# Fitting a nanobody to a helical face of a DUF1844 protein

How can a binder cover a greasy patch while satisfying the charges around it? That is the problem posed by this bacterial DUF1844 domain-containing protein, whose helices expose hydrophobic side chains beside both acids and bases.

Target sequence: MQQQFSFGGKPTFLGFVQTMAANALIALGEVSNPLTGKQEVNLPQAKYAIDLLEMLKEKTQGNLTDDEQAELERVLTELRLKFVSVYNRLKEEVR

Starting nanobody: EVQLVESGGGLVQPGGSLRLSCAASGRTSSIFLIGWFRQAPGQEREFVALIWIRSGSTDYSDSAKGRFTISRDNAKNTVYLQMNSLKPEDTGVYFCAADLWDDTDALYWGQGTQVTVSS

Computed backbone of the complex, before any changes:
């Protein structure tokens, strides 16, 4: 069994994207929070994680390998759709 | 605070088109996303379309895909919903909503605009 959140070796763009995607999935309640063992929604954290990846897409435009670009696009598409699904089910407040 | 005002609703025949507008004012620089939702009488509000303000990426419900297009004009702080090939089941009150970066516990809703599709 892997013992932890390991950053073995040098940082990579793919590794960073995968880490941010995992954080977003936890915040969307799609993956159990490892500290609580529960699936809970945290919209502020989910928004931050998605927007972080959107920012990376902007700042790295034209500078990614094909594999890096494909993984970033795949992750963003998945996260945006899951966010919409969670968003539709969550509470509203008076404006 | 953000205020949203919808317009462009009306009565239209099946197969027709309408363009809805959502004009935003106030703290518009804090907006994270804007979306369109609709509600038929006695039904829950349902998602129609979203636009992500940073990237301009868009997402649609299954019922909207291929028929509706969400777009924006940042210079006018306005988001549009172009609705084509309208069906009677599209009838309802259409609301725009904004989610802000720095107000994570609330959505801001407009007052809604009525769309009626009837033969």
């Amino acid at each position: 069994m892997q013992q932890q959140f390991s950053f073995g070796g040098k940082p990579t763009f793919l590794g960073f994207v995968q880490t941010m995607a995992a954080n977003a999935l936890i915040a969307l309640g799609e993956v159990s929070n490892p500290l609580t063992g529960k699936q809970e929604v945290n919209l502020p954290q989910a928004k931050y994680a998605i927007d972080l990846l959107e920012m990376l897409k902007e700042k790295t435009q034209g500078n990614l390998t094909d594999d890096e670009q494909a993984e970033l696009e795949r992750v963003l598409t998945e996260l945006r759709l899951k966010f919409v699904s969670v968003y539709n089910r969550l509470k509203e407040e008076v404006r | 605070e953000v205020q949203l005002v919808e317009s462009g609703g009306g009565l239209v025949q099946p197969g027709g088109s309408l363009r809805l507008s959502c004009a935003a004012s106030g703290r518009t620089s804090s907006i994270f996303l804007i979306g369109w939702f609709r509600q038929a009488p006695g039904q829950e509000r349902e998602f129609v379309a979203l636009i992500w303000i940073r990237s301009g990426s868009t997402d649609y419900s299954d019922s909207a895909k291929g028929r509706f297009t969400i777009s924006r004009d940042n210079a006018k702080n306005t988001v549009y919903l172009q609705m084509n090939s309208l069906k009677p089941e599209d009838t309802g009150v259409y609301f725009c909503a904004a989610d802000l970066w720095d107000d994570t516990d609330a959505l801001y809703w407009g007052q809604g605009t009525q769309v009626t599709v009837s033969s």

Numbering runs sequentially along each chain, with no antibody scheme. Nothing here is measured in a lab: structures and outcomes alike are computed.

The binder's loops span the target from D51 and E58 to F83 and Y87, while its framework F47 covers target V84 and N88. Each step makes replacements in the parent sequence, the best design so far, and they carry forward only where stated.

## Step 1: L50G+D99S+D103G

Binder L50 rests on target V84, D99 pairs with target K47 and touches Y87, and D103 grazes that lysine. Is binding enhanced by this variant?

Result: No, predicted binding is greatly diminished, and no reliable pose emerges. Losing a hydrophobic contact and two acids together may be too costly.

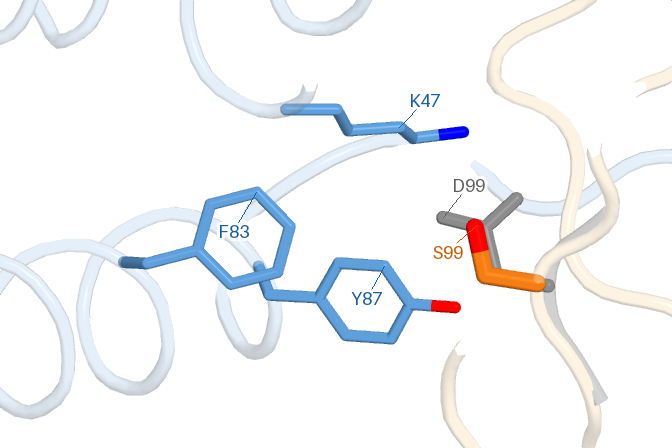
D99S overlaid on the parent's pose near target K47, F83 and Y87, with the old side chain gray, the new orange and target residues blue. The close-ups each come from a single predicted structure, whose polar contacts are dashed; the description keeps to bonds found in a majority of the models.

## Step 2: D59N+T104D+L107D

Binder D59 forms a salt bridge with target R80, T104 brushes target K47, and L107 lies against target Y87. Suppose all three are replaced: what happens to binding?

Result: It is predicted to improve, and this becomes the parent sequence. N59 trades its bridge for contact with target V84, D104 pairs with target K47, and D107 just reaches target K91. Acids near these lysines plausibly help, though no replacement is isolated.

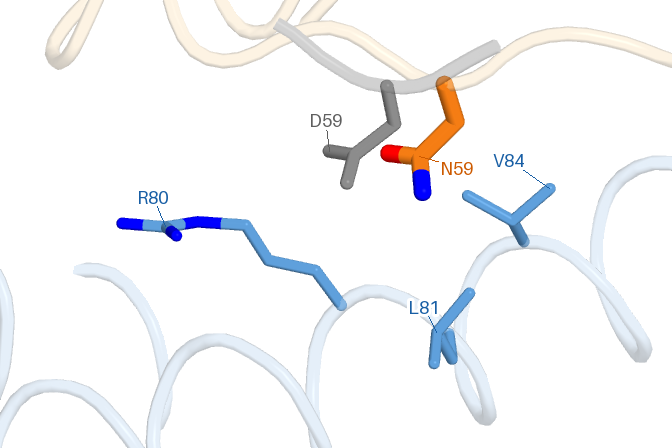
D59N beside target R80, L81 and V84.

## Step 3: L50M+W52M+S57W

Binder L50 touches target V84 and Y87, W52 covers target I50, R80, F83 and V84, and S57 hydrogen-bonds to target R80. Do these replacements leave binding unchanged?

Result: Yes, essentially unchanged in the prediction, so the parent stays. Both methionines touch fewer residues, while W57 spreads over target R80, L81 and V84, perhaps compensating.

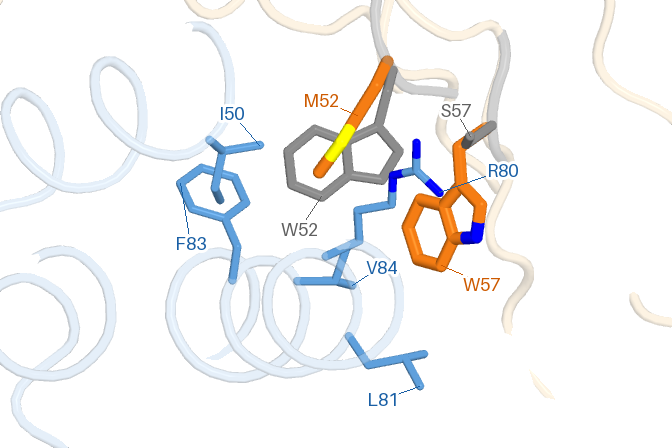
W52M and S57W among target I50, R80, L81, F83 and V84.

## Step 4: L33F+W101L

Binder L33 sits against target F83 and Y87, and W101 only skims target K47. What does this pair of replacements do to binding?

Result: It enhances predicted binding, giving a new parent sequence. F33 meets the same two rings, L101 reaches target D51, and binder D107 gains a hydrogen bond to target Y87. An aromatic ring may fit its aromatic neighbours more fully, but the pair shares the credit.

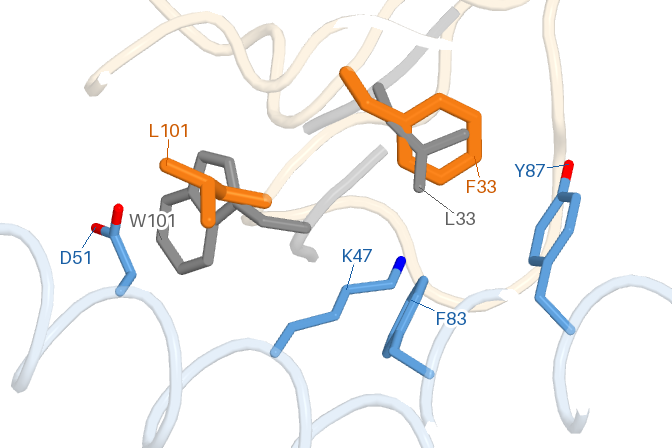
L33F and W101L with target K47, D51, F83 and Y87.

## Step 5: F32L+I34V+D105L

Binder F32 contacts target K47, I50 and F83, whereas I34 and D105 have no lasting partner. Does this variant bind better?

Result: No, modelled binding is much diminished, with no trustworthy placement. Less bulk in CDR1, the first binding loop, is one possible cause.

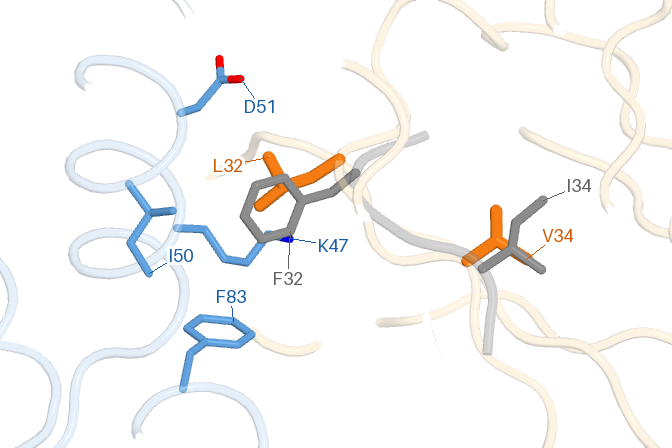
F32L and I34V near target K47, I50, D51 and F83.

## Step 6: F32L+I34V

Suppose only these two are introduced, again removing the binder ring that meets target K47, I50 and F83. What happens?

Result: Binding would probably weaken sharply, so the loss does not require D105L. L32 touches target K47 and D51, and V34 stays clear of the target. Either the lost ring contacts or altered support beneath the loop could be responsible.

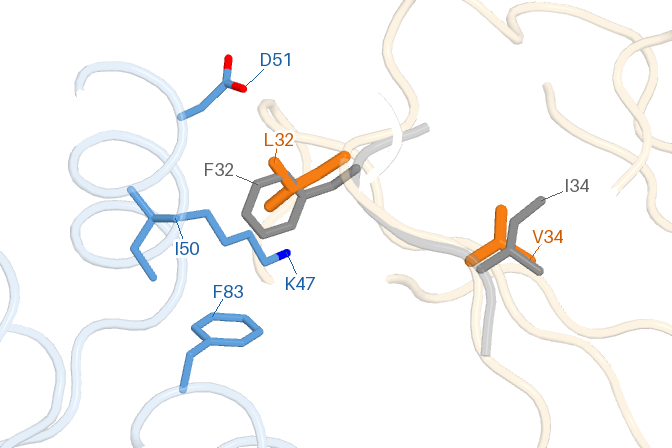
F32L and I34V with target K47, I50, D51 and F83.

## Step 7: L50R+W52F+D104S+D107L

Binder L50 meets target V84, W52 meets target R80 and F83, and D104 meets target P44. Binder D107 bonds with target Y87 and K91. Is binding left unchanged?

Result: No, predicted binding goes far down and the pose is uncertain. Putting a charge against valine and removing the acid beside K91 are both plausible costs.

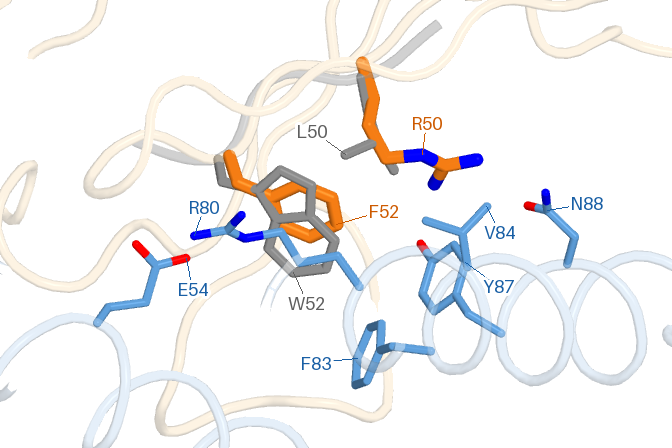
W52F and L50R near target R80, F83, V84 and Y87.

## Step 8: I53M+N59D+D99N+A106P

Binder N59 touches target V84 and D99 pairs with target K47; I53 and A106 make no steady contact. How do these replacements affect binding?

Result: They impair predicted binding. D59 regains its bridge to target R80, but N99 offers target K47 only a hydrogen bond. Framework contacts also shift, suggesting a less favorable seating.

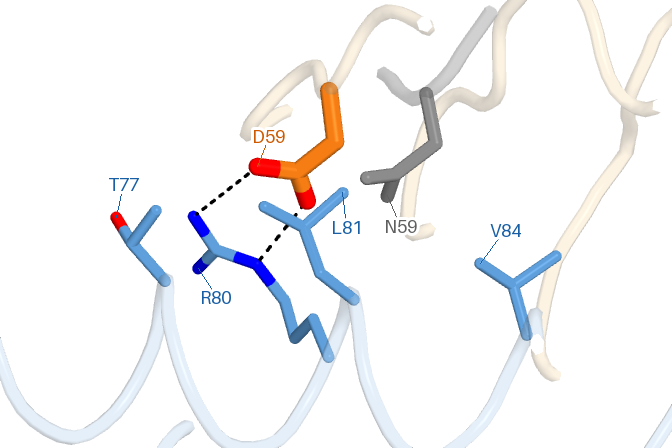
N59D beside target T77, R80, L81 and V84.

## Step 9: L101G+D107T

Binder L101 lies against target D51, while D107 hydrogen-bonds to target Y87 and pairs with K91. Is binding enhanced here?

Result: No, it is predicted to diminish. G101 loses contact, and T107 hydrogen-bonds to both target residues but carries no charge. Either loss could matter.

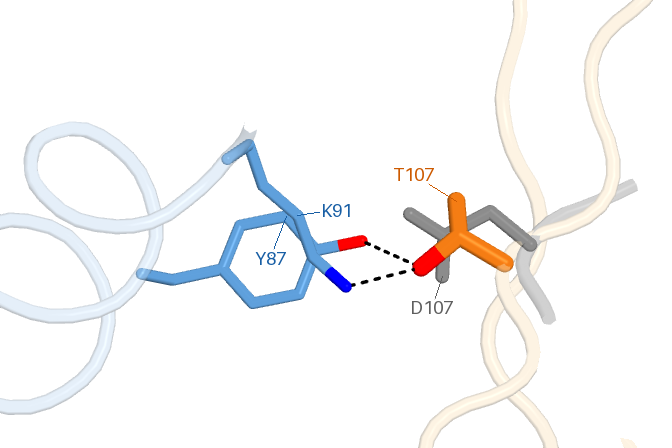
D107T with target Y87 and K91.

## Step 10: S55K+S57T+D104K+D107Y

Binder S55 and S57 hydrogen-bond to target E54 and R80 respectively. D104 touches target P44, and D107 engages target Y87 and K91. Suppose all four are replaced: what follows?

Result: Binding would probably weaken greatly, and no dependable pose is found. Removing two acids and adding two lysines may disfavor a surface with lysines of its own.

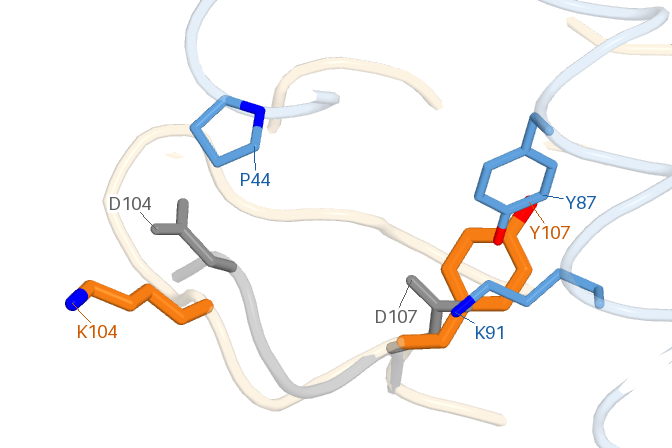
D107Y and D104K overlaid on the parent's pose near target P44, Y87 and K91.

## Step 11: F32L+T58A+L101R+D105L

Binder F32 contacts target K47, I50 and F83, and L101 touches target D51; T58 and D105 lack steady partners. Does binding stay the same?

Result: No, predicted binding goes up, making this the parent sequence. R101 forms a salt bridge with target D51, L32 touches target K47 and D51, and A58 and L105 remain free. The new charge pair is a likely contributor. F32L is tolerated here, so the earlier losses may reflect I34V or the different context.

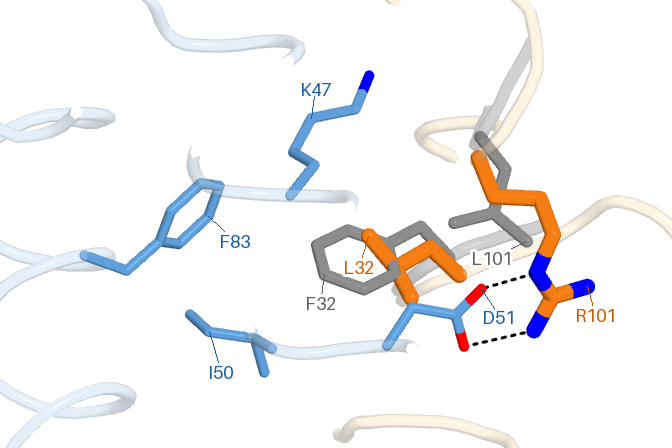
F32L and L101R with target K47, I50, D51 and F83.

## Step 12: R54K+R101H+D107G

Binder R54 bridges to target D51 and E58 while lying along E54 and M55. R101 also pairs with target D51, and D107 bonds with target Y87 and K91. What do these replacements do?

Result: They severely impair predicted binding and leave the pose unresolved. Lysine lacks arginine's broad bonding head, histidine is mostly neutral and glycine has no side chain, so several salt bridges are probably compromised.

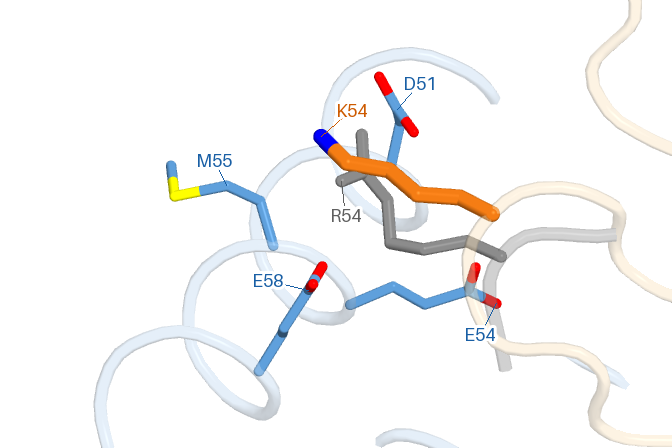
R54K near target D51, E54, M55 and E58.

## Step 13: N59D+A106P

Binder N59 rests on target V84, and A106 has no lasting contact. Does this pair strengthen binding?

Result: No, computed binding is greatly diminished. D59 bridges to target R80, but binder S57 loses its hold on that arginine and the framework contacts shift, much as in step 8. The bridge may pull the binder askew, or proline may distort its loop.

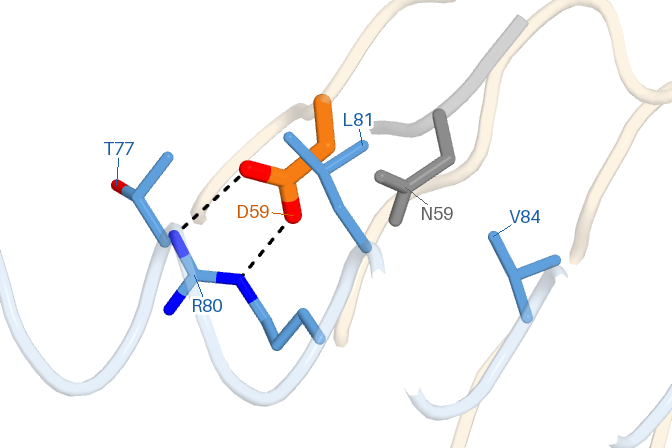
N59D with target T77, R80, L81 and V84.

## Step 14: L32F+F33L+N59D+R101W

Binder L32 touches target K47 and D51, F33 target F83 and Y87, and N59 target V84, while R101 pairs with target D51. Suppose these four revert to their starting identities: what happens?

Result: Binding would probably weaken a great deal. F32 adds contact with target F83, but L33 loses target Y87, W101 moves to target Y48, and D59 forms no bridge. Binder S57 and D107 also lose hydrogen bonds, so the cost seems spread across the interface.

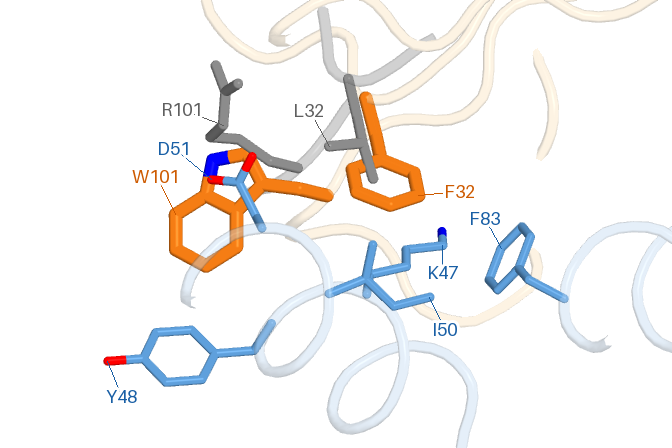
L32F and R101W among target K47, Y48, I50, D51 and F83.

## Step 15: L32A+R54L+S55W

Binder L32 meets target K47 and D51, R54 pairs with target D51 and E58, and S55 hydrogen-bonds to target E54. Is binding unaffected?

Result: No, it falls steeply in the prediction, without a credible pose. Hydrophobic side chains presumably leave the target's acids poorly partnered.

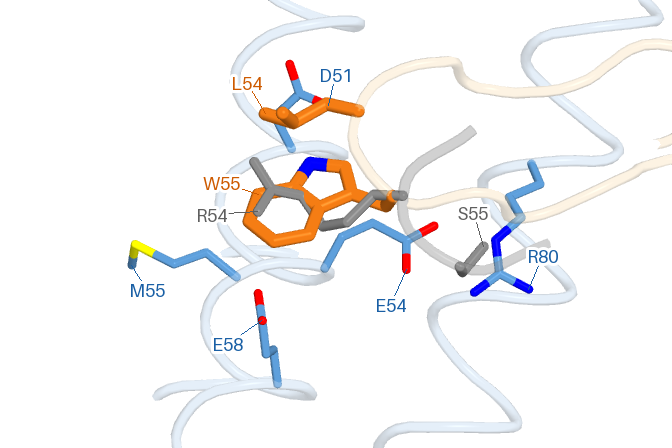
S55W and R54L near target D51, E54, M55 and E58.

## Step 16: L100G+R101K+D104N+D107F

The backbone of binder L100 hydrogen-bonds to target K47, and R101 pairs with target D51. D104 now has no steady partner, and D107 bonds with target Y87 and K91. What is the effect on binding?

Result: Predicted binding is heavily impaired, and the placement is unreliable. Phenylalanine cannot supply the acid's bonds, and glycine may loosen the loop.

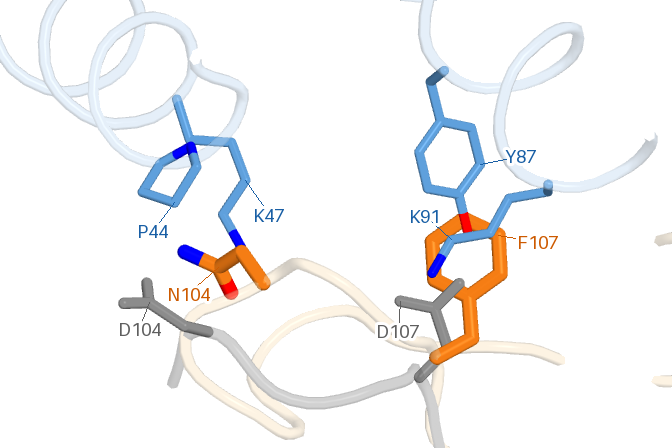
D107F and D104N overlaid on the parent's pose near target P44, K47, Y87 and K91.

## Step 17: L50H+R54S+S55V

Binder L50 covers target V84, while R54 and S55 engage target D51, E54 and E58. Is binding enhanced by this variant?

Result: No, modelled binding is far weaker, with no settled pose. Serine is short and uncharged and valine has no hydroxyl, which probably strands those acids.

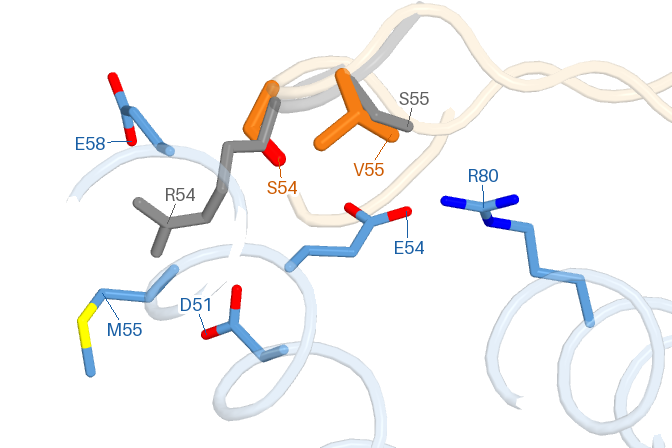
R54S and S55V overlaid on the parent's pose near target D51, E54, M55 and E58.

## Step 18: F33I+R54V

Binder F33 lies against target F83 and Y87, and R54 bridges to target D51 and E58. Suppose both become branched aliphatic residues: how does binding respond?

Result: It would probably weaken markedly, and the pose is in doubt. Aromatic contact and charge pairing are removed together, so either could explain it.

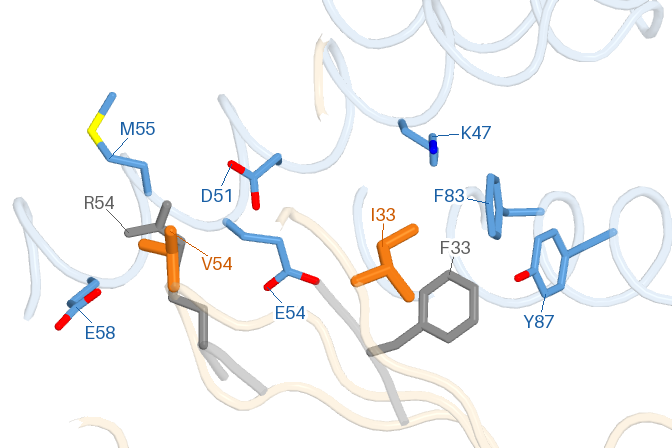
R54V and F33I near target D51, E58, F83 and Y87.

## Step 19: F33I+L50P+D103N

Binder F33 meets target F83 and Y87, L50 meets target V84, and D103 has no steady partner. Do these replacements leave binding unchanged?

Result: No, predicted binding drops far, with no convincing pose. Both hydrophobic contacts are altered, and proline may disrupt the binder's strand.

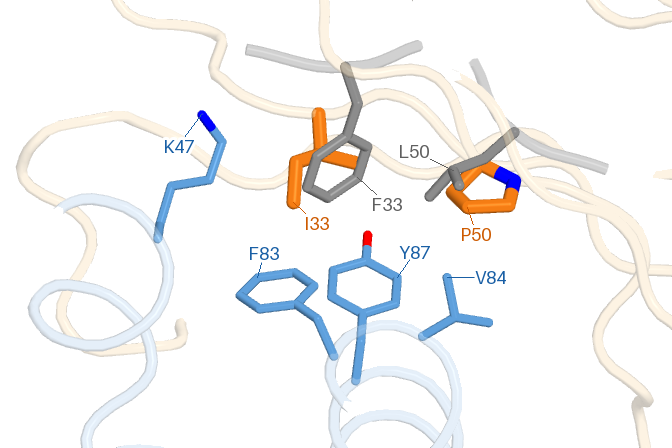
F33I and L50P near target F83, V84 and Y87.

## What this target wants

The best design comes from step 11. It carries F32L+L33F+T58A+D59N+W101R+T104D+D105L+L107D, has a confidently modelled interface, and is predicted to bind far better than the start.

Final sequence: EVQLVESGGGLVQPGGSLRLSCAASGRTSSILFIGWFRQAPGQEREFVALIWIRSGSANYSDSAKGRFTISRDNAKNTVYLQMNSLKPEDTGVYFCAADLRDDDLADYWGQGTQVTVSS

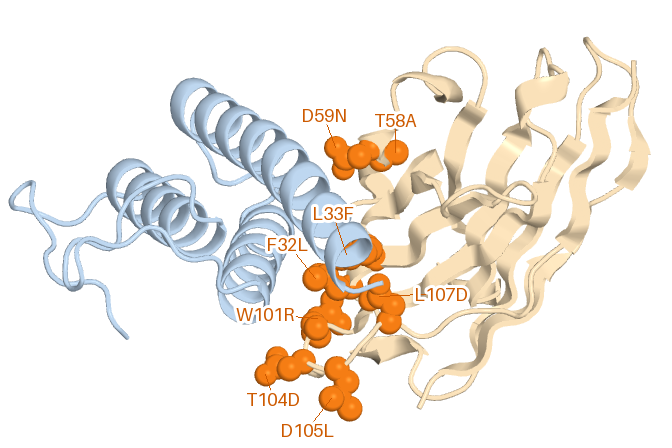
The final complex, with the target pale blue, the binder pale orange and side chains that differ from the start as orange spheres.

The predictions favor hydrophobic cover in the middle: binder F33 on target F83 and Y87, binder F47 and L50 on target V84, and binder W52 on target I50, R80 and F83. Methionines at binder positions 50 and 52 are tolerated alongside W57.

Around this patch they favor matched charges. Binder R54 and R101 serve target D51, with R54 also reaching E58. Binder D99, D107 and E44 pair with target K47, K91 and R95 respectively. Small polar side chains complete the fit, with binder S55 at target E54, S57 at target R80 and neutral N59 at target V84.

The predictions disfavor variants that replace binder R54, strip the acid from D99 or D107, restore D59, or put glycine, proline or a polar side chain at position 50. Because every step combines replacements, these preferences remain inferences about the individual positions.